The target is a DUF952 domain-containing protein from Deinococcus.

Target sequence: MTHITTPAAWAAAQRAGVYSAPSMEMQGFIHLSAPAQVIGVANFLYAGQSGLLLLVIDPAKLRAELRWEEYEPGSPHFPHLYGPLNLDAVTEVLPFEAGADGRFELPARLRS

Starting antibody Fv, with the heavy and light chains each numbered sequentially: VH: EVQLVQSGAEVKKPGASVKVSCKASGYNFTLKMMHWVRQAPGQGLEWIGGIDVTYGITYYRRKFQGRVTMTADTSTSTVYMELSSLRSEDTAVYYCARRNLRTPPPKEALHYWGQGTLVTVSS VL: DVQVTQSPSSLSASVGDRVTITCRSSQSLYRFDVRITVSWYLHKPGKAPQLLIYDISSRASGVPDRFSGSGSGTDFTLTISSLQPEDFATYYCLQASNQGITFGQGTKVEIK

Folding the sequences together gives this model.
Amino acid sequence: MTHITTPAAWAAAQRAGVYSAPSMEMQGFIHLSAPAQVIGVANFLYAGQSGLLLLVIDPAKLRAELRWEEYEPGSPHFPHLYGPLNLDAVTEVLPFEAGADGRFELPARLRS
Amino acid sequence: EVQLVQSGAEVKKPGASVKVSCKASGYNFTLKMMHWVRQAPGQGLEWIGGIDVTYGITYYRRKFQGRVTMTADTSTSTVYMELSSLRSEDTAVYYCARRNLRTPPPKEALHYWGQGTLVTVSS
Amino acid sequence: DVQVTQSPSSLSASVGDRVTITCRSSQSLYRFDVRITVSWYLHKPGKAPQLLIYDISSRASGVPDRFSGSGSGTDFTLTISSLQPEDFATYYCLQASNQGITFGQGTKVEIK
């Protein structure tokens, strides 16, 4: 599992002992992505942004409930975490930068 | 009866800091996020960020990163917003606001607003 | 970055007029796990904003039935069926998504 975030949000999570996102308050869950999904999300929502982080998450270590859900009828399923992200489930924190063309690519260590 | 009561107006010089308080009553303070919104003269409403009171986790709009700090004191049911390195364009009425927490599904709207705190930045 | 545009920026109307205000997102909103909800606020100088409509079409407690909300996708509408003297104010939409909260720039409704 993966999650795109900022250094500021990650630093706040380390101080608090758990990670959360605005969607938790607004929707009741944290948006995650499989490695195959995250580049589409990145290029749609984060085009042209720099200084991002990619959290690599082991789903077996998650304490909150993980649900695979459509975001509208007939859409692909995405992983939604219904509770805070426990920090010990985060196995890597990777720099996540767009290339010169402004488009993101999956980090080499996450490619099969 | 949810009430949000804010601290009084402030006059500050450029470069100073201001700390606005928002005291909540009439609900369980520890359950949900408190938002901060401002309106400068002649401008629209602008979301600054918020604090998840349960975990003490903060979310700041990127424009305010590095200048804003939000904290909560559960013993007094009070949330604080501190804005540093003040500029004249930070002159605004600052509001705290939160959702109605009584009903599932959660209402994703700001039902309750403080009375506003005028912060004036002038030399 | 999701941007929110209200239309019109201002309008002049008479008591009894039907008024329609739109709130539009700059992006397709049902892609890559993005979901949007909309709320509408009335704001008068010297007063706190007042919630009118939440969850696209639900009226807040105490809000007269002349106020209605509708919309889906990228386009959302606040309608005032018969404008009253107390309705001259500035109106804001708020869009909430997994990326946070964004207010529209506002629509000033003035007496003709």

All structures and outcomes here are computed predictions, and none has been checked by experiment.

Trial 1. What does tyrosine in place of light Arg31 do?

Result: The variant ranks about level with the starting design, which remains the running best. In CDR-L1, the arginine rests against target Phe44, whereas the tyrosine meets target Pro76. The antibody shifts, bringing light Tyr30 against target Tyr71 and Ser75 but costing light Phe32 its backbone hydrogen bond to target Tyr71. The gains and losses may simply cancel.

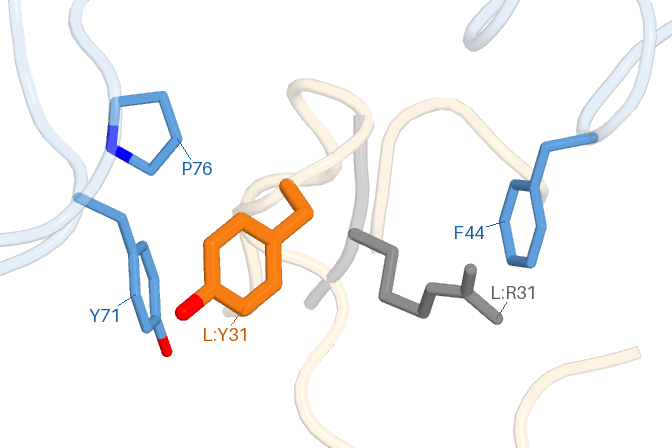
Tyrosine (orange) in place of light Arg31 (gray), with target Phe44, Tyr71 and Pro76 in blue. In every panel, a dashed line is a polar contact in that particular model; the description keeps to bonds found in a majority of the models.

Trial 2. How does serine in place of light Asp33 fare?

Result: It ranks worse, so the aspartate stays. This CDR-L1 residue hydrogen-bonds to target His31 and His80 while nestling against target Tyr71 and Phe78. With serine, the antibody cannot be placed reliably on the target, so there are no new contacts to compare. A short, neutral side chain probably cannot bridge the histidines as a carboxylate does.

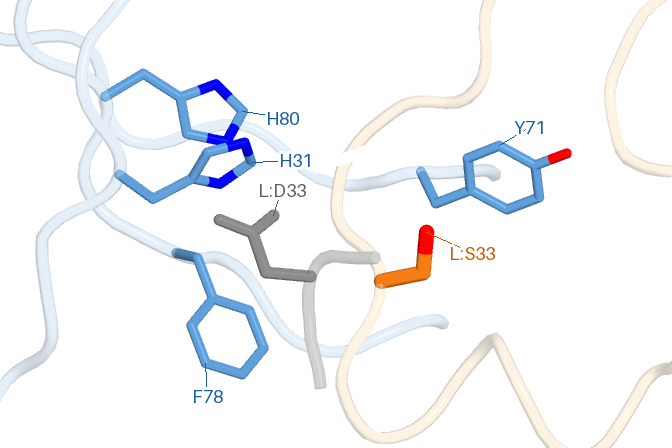
Serine in place of light Asp33, with target His31, Tyr71, Phe78 and His80.

Trial 3. What happens with tyrosine in place of heavy Met33?

Result: Predicted binding is stronger, and this becomes the running best. Both side chains lie against target Glu25 from CDR-H1, but with tyrosine present, nearby heavy His35 gains a hydrogen bond to that glutamate. The benefit may therefore be indirect, with the mutation helping a neighbor reach a charged group that needs polar partners.

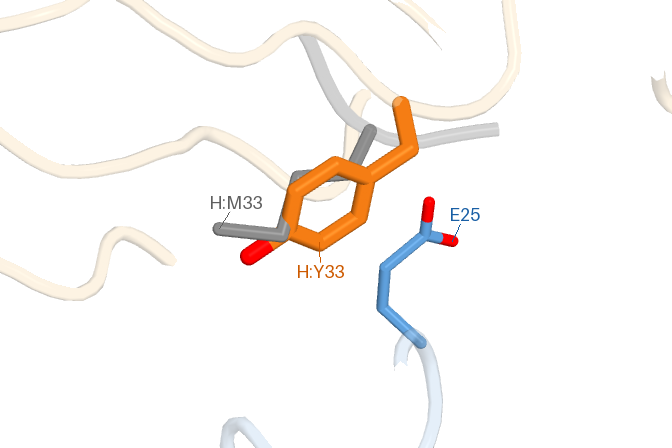
Tyrosine in place of heavy Met33, with target Glu25.

Trial 4. What is the effect of glutamate in place of light Val34?

Result: The predicted effect is negative, and valine is kept. From CDR-L1, the valine touches target Phe44 and Leu45. Glutamate holds on to only the leucine, and a hydrogen bond between light Asn98 and target Gln27 also disappears. The likely problem is a charge set against a hydrophobic patch, which offers nothing to replace the water a carboxylate must shed.

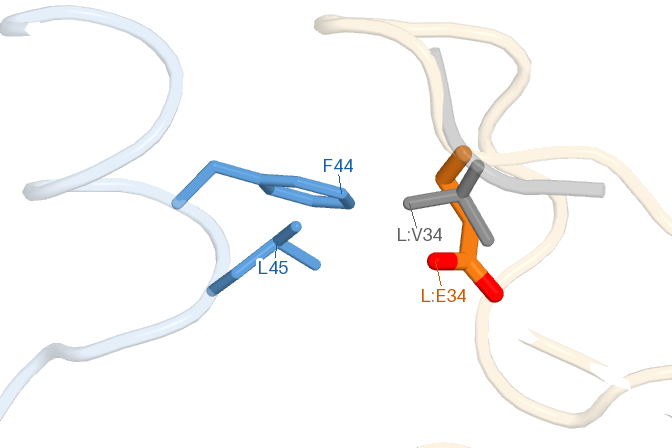
Glutamate in place of light Val34, with target Phe44 and Leu45.

Trial 5. What about tyrosine in place of light Asp33?

Result: This variant ranks lower than the running best and is set aside. The ring finds company in target His31, Val41, Leu45 and Phe78, but the aspartate's hydrogen bonds to target His31 and His80 are gone. New hydrogen bonds from heavy Glu108 to target Met26 and Gln27 do not make up the difference. Since both a smaller and a larger residue fall short, this site appears to favor the carboxylate's chemistry.

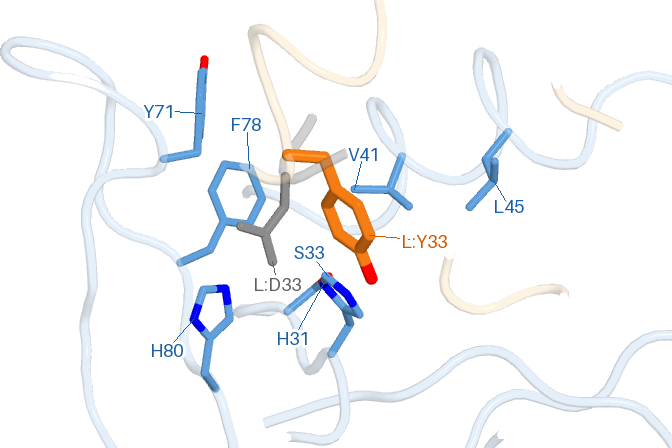
Tyrosine in place of light Asp33, with target His31, Val41, Leu45, Tyr71, Phe78 and His80.

Trial 6. How does serine in place of heavy Tyr33 compare?

Result: The ranking hardly moves, and the running best keeps its tyrosine. Serine still touches target Glu25 and adds its own hydrogen bond to it, while heavy Tyr59 loses a hydrogen bond to the backbone of target Ala21. An aromatic ring thus seems unnecessary at heavy position 33. Serine and tyrosine both carry a hydroxyl, which may suit the glutamate's surroundings better than methionine does.

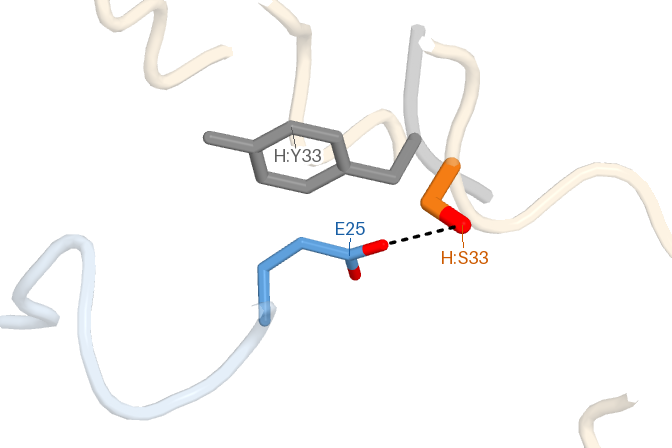
Serine in place of heavy Tyr33, with target Glu25.

Trial 7. What comes of serine in place of light Phe32?

Result: Predicted binding is about the same, and the mutation is not carried forward. The CDR-L1 phenylalanine covers target Gly40, Val41 and Phe44, and its backbone hydrogen-bonds to target Tyr71. Serine retains only the Phe44 contact. Backbone hydrogen bonds appear elsewhere, from heavy Glu108 to target Met26 and from light Asp1 to target Leu45, and these may compensate.

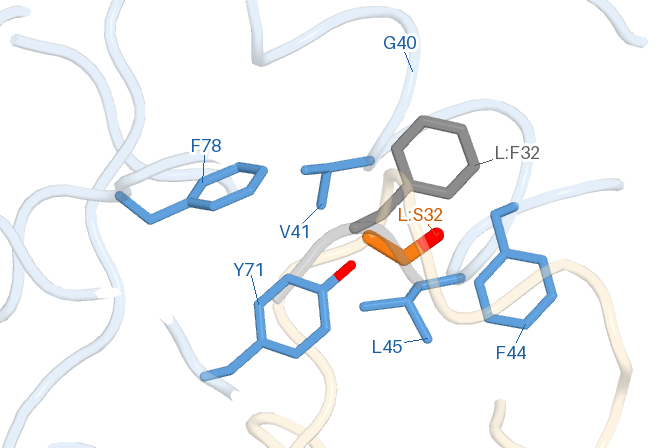
Serine in place of light Phe32, with target Gly40, Val41, Phe44 and Tyr71.

Trial 8. What does alanine in place of light Ser28 do?

Result: The predicted effect is neutral, leaving the running best as it is. This CDR-L1 serine only grazes target Phe44, and alanine makes no lasting contact. Nearby, light Leu29 takes over from light Arg31 in touching that phenylalanine. A hydroxyl at the edge of the interface seems to contribute little.

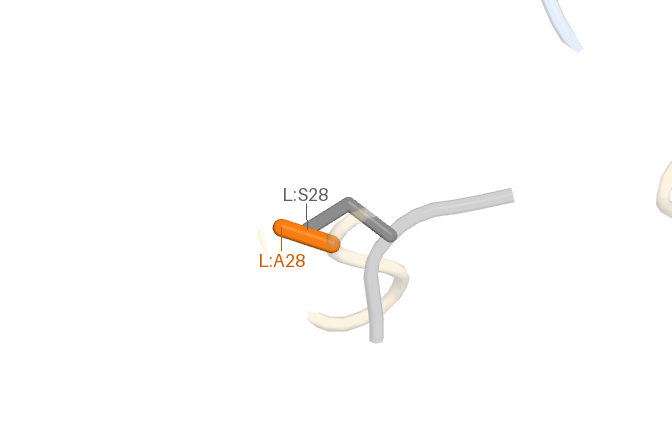
Alanine in place of light Ser28, with the previous binder overlaid on the new pose and no target residue close enough to draw.

Trial 9. How does serine in place of light Arg35 fare?

Result: It ranks much like the running best, so arginine stays. The arginine, in CDR-L1, hydrogen-bonds through its backbone to target Gln27, which serine merely brushes. Light Asn98 loses its hydrogen bond to the same glutamine. That bond also vanishes in other neutral trials, suggesting that it carries little weight.

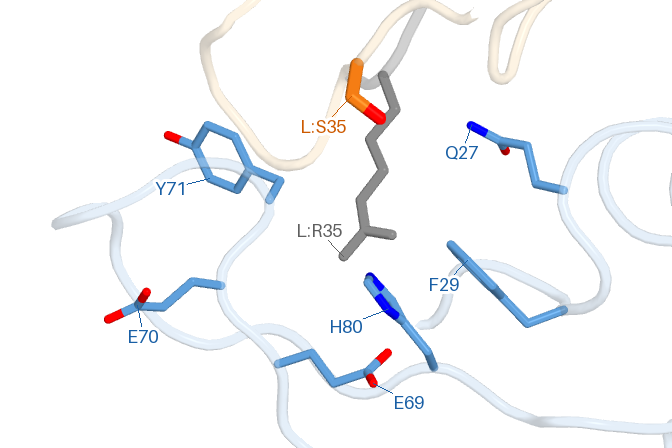
Serine in place of light Arg35, with target Gln27, Phe29, Glu70 and Tyr71.

Trial 10. What happens with isoleucine in place of heavy Tyr55?

Result: There is no clear change in rank, and tyrosine is retained. Its ring reaches from CDR-H2 to target Val18 and Pro84, whereas the shorter, branched isoleucine settles against target Ser20. The design appears to tolerate trading one small contact patch for another here.

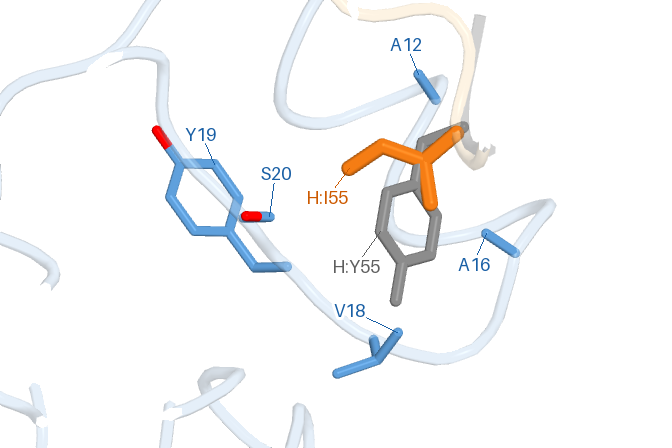
Isoleucine in place of heavy Tyr55, with target Ala16, Val18 and Ser20 and the previous binder overlaid on the new pose.

Trial 11. What about valine in place of heavy Tyr59?

Result: The two designs rank about equally, and the running best stands. This CDR-H2 tyrosine lies along target Ser20, Ala21 and Pro22 and hydrogen-bonds to the Ala21 backbone. Valine, with less reach and no hydroxyl, touches only the proline. The contacts do not explain why that loss costs so little.

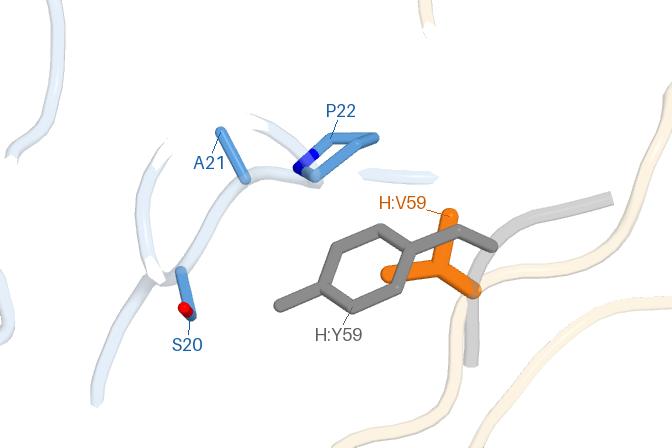
Valine in place of heavy Tyr59, with target Ser20, Ala21 and Pro22.

Trial 12. What is the effect of tyrosine in place of heavy Pro105?

Result: Predicted binding is essentially unchanged, so proline remains. The proline sits in CDR-H3 against target Gln27, while the tyrosine finds no consistent partner. A larger side chain does not automatically add interface, and the proline's contact looks dispensable.

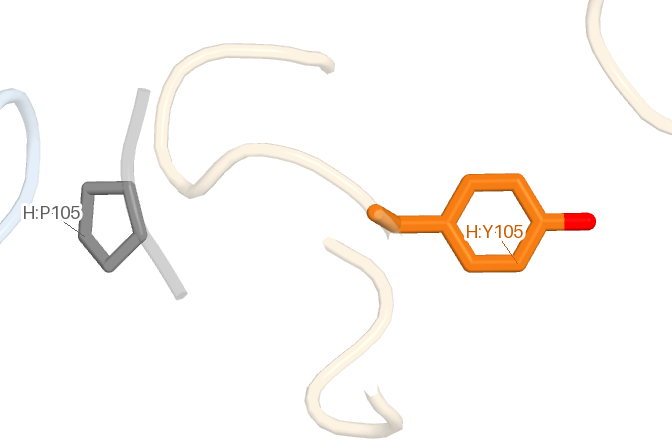
Tyrosine in place of heavy Pro105, with the previous binder overlaid on the new pose and no target residue near enough to show.

Trial 13. How does tryptophan in place of light Ser97 compare?

Result: It ranks far higher and becomes the running best. In CDR-L3, serine only skims target Met26 and Gln27, and tryptophan just as lightly touches these and target Leu45, so direct contacts do not explain the size of the gain.

More changes around it. Heavy His35 and Trp47 now meet target Met26, and light Leu29 replaces light Arg31 against target Phe44. Meanwhile, light Tyr30 leaves target Glu72, and light Phe32 loses its backbone hydrogen bond to target Tyr71. The bulky indole may fill space among the antibody's loops and alter how they sit on the target, though that is an inference.

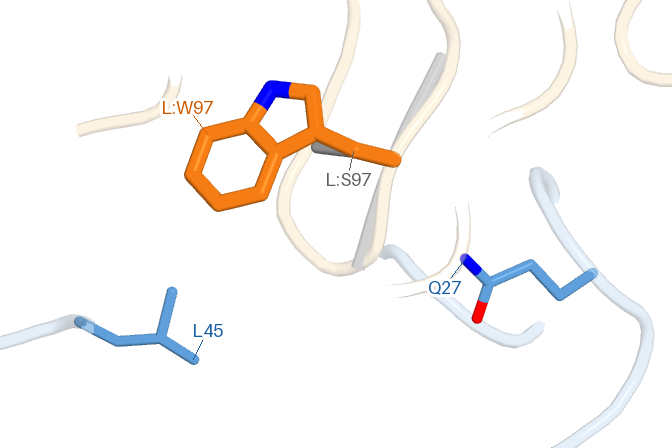
Tryptophan in place of light Ser97, with target Gln27 and Leu45.

Trial 14. What comes of glutamate in place of heavy Asp52?

Result: The predicted effect is negligible, and aspartate is kept. This CDR-H2 residue has only a glancing contact with target Ser20. Glutamate carries the same charge on a longer arm but makes no stable contact, so there is probably little at stake either way.

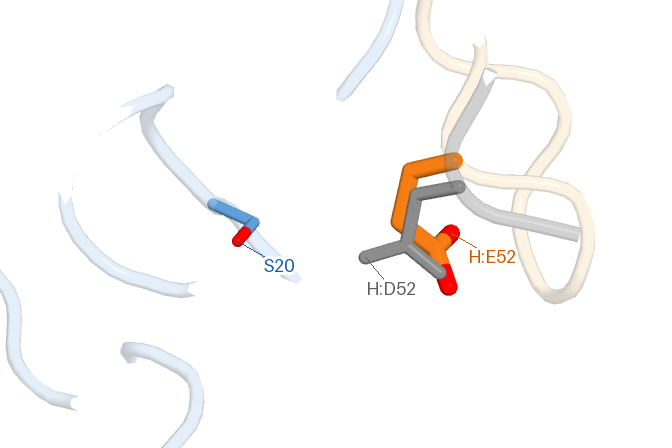
Glutamate in place of heavy Asp52, with target Ser20.

Trial 15. What does phenylalanine in place of heavy Glu108 do?

Result: The predicted effect is positive, and the mutation joins the running best. The CDR-H3 glutamate touches target Met26, while phenylalanine lies against both Met26 and target Glu25. An aromatic ring is a good partner for methionine, and removing a negative charge near Glu25 may relieve repulsion.

The wider interface adjusts too. Light Tyr30, Arg31 and Phe32 recover their contacts with target Glu72, Phe44 and Tyr71, respectively, while heavy His35 and Trp47 let go of target Met26. The gain may therefore not be wholly local.

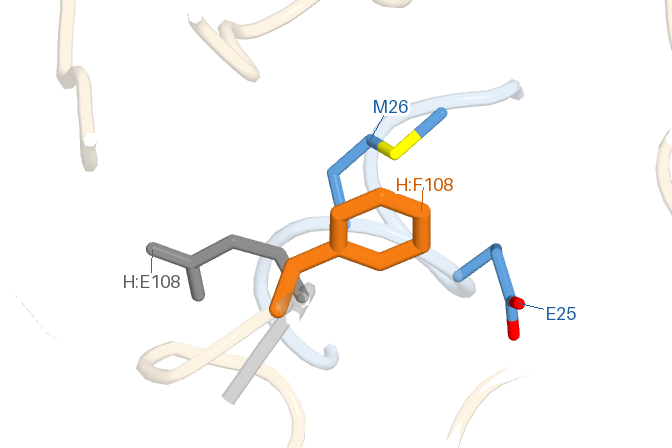
Phenylalanine in place of heavy Glu108, with target Glu25 and Met26.

Trial 16. How does asparagine in place of light Phe32 fare?

Result: It ranks about level, and the running best keeps phenylalanine. Asparagine preserves the contacts with target Gly40, Val41 and Phe44, along with the backbone hydrogen bond to target Tyr71. Light Asn98 and the backbone of light Asp33 also gain hydrogen bonds to target His31. Together with the serine variant, this suggests that light position 32 does not need a ring.

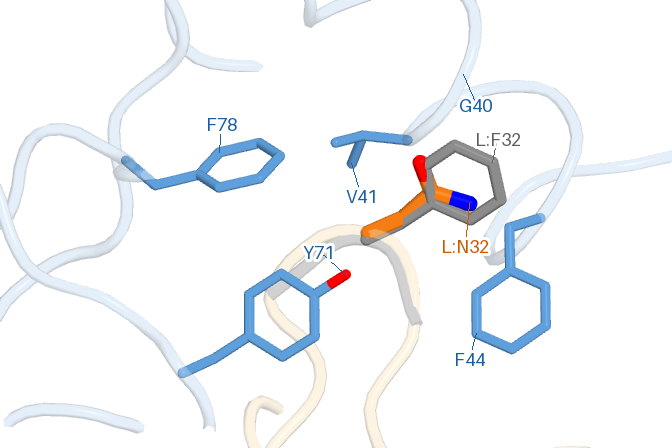
Asparagine in place of light Phe32, with target Gly40, Val41, Phe44, Tyr71 and Phe78.

Trial 17. What happens with serine in place of heavy Arg99?

Result: Predicted binding stays about the same, and arginine is retained. From CDR-H3, it lies against target Glu25 and forms a salt bridge with it. Serine offers a hydrogen bond instead, while heavy Ile57 picks up target Ser20 and light Gln99 settles against target Tyr46. A neutral donor may be enough here, since much of a salt bridge's attraction can be spent stripping water from its charges.

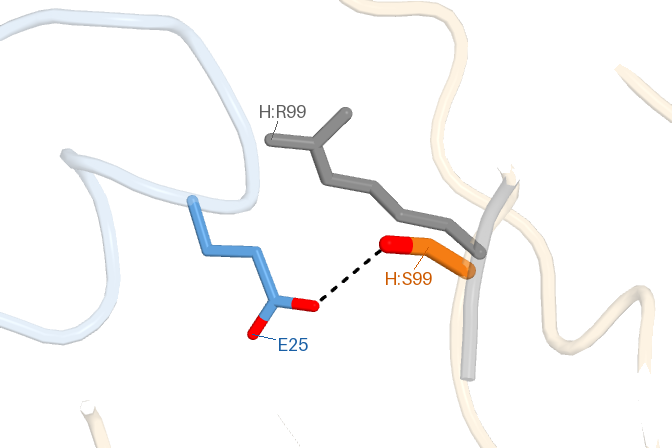
Serine in place of heavy Arg99, with target Glu25.

The best design overall carries tyrosine in place of heavy Met33, phenylalanine in place of heavy Glu108 and tryptophan in place of light Ser97. It ranks far better than the start, and its interface is predicted with confidence.

Its sequence: VH: EVQLVQSGAEVKKPGASVKVSCKASGYNFTLKYMHWVRQAPGQGLEWIGGIDVTYGITYYRRKFQGRVTMTADTSTSTVYMELSSLRSEDTAVYYCARRNLRTPPPKFALHYWGQGTLVTVSS VL: DVQVTQSPSSLSASVGDRVTITCRSSQSLYRFDVRITVSWYLHKPGKAPQLLIYDISSRASGVPDRFSGSGSGTDFTLTISSLQPEDFATYYCLQAWNQGITFGQGTKVEIK

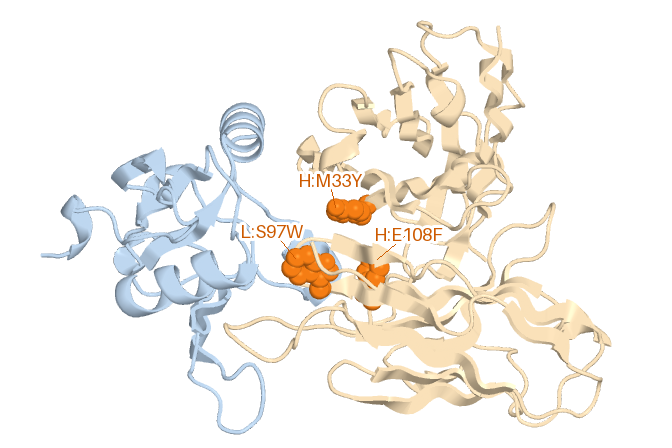
The whole final complex, with the target in pale blue, the binder in pale orange and the side chains that differ from the start as orange spheres.

So what does this target want from a binder? Around target Glu25 and Met26, the predictions favor hydrogen-bond donors for the glutamate and a hydrophobic face for the methionine. That means tyrosine or serine at heavy 33, supported by heavy His35, with arginine or serine at heavy 99 and phenylalanine at heavy 108. They strongly favor tryptophan over serine at light 97, despite its faint direct contact. In CDR-L1, they favor aspartate at light 33 to pair with target His31 and His80, and a nonpolar residue such as valine at light 34 against target Phe44 and Leu45.

Light positions 28, 31, 32 and 35 and heavy positions 52, 55, 59 and 105 tolerate the replacements tried, even where the original contacts look extensive. The changes to avoid, by these predictions, are giving up the carboxylate that faces the target histidines, putting an acidic side chain against the target's Phe44 and Leu45 patch, and placing one beside target Glu25 and Met26.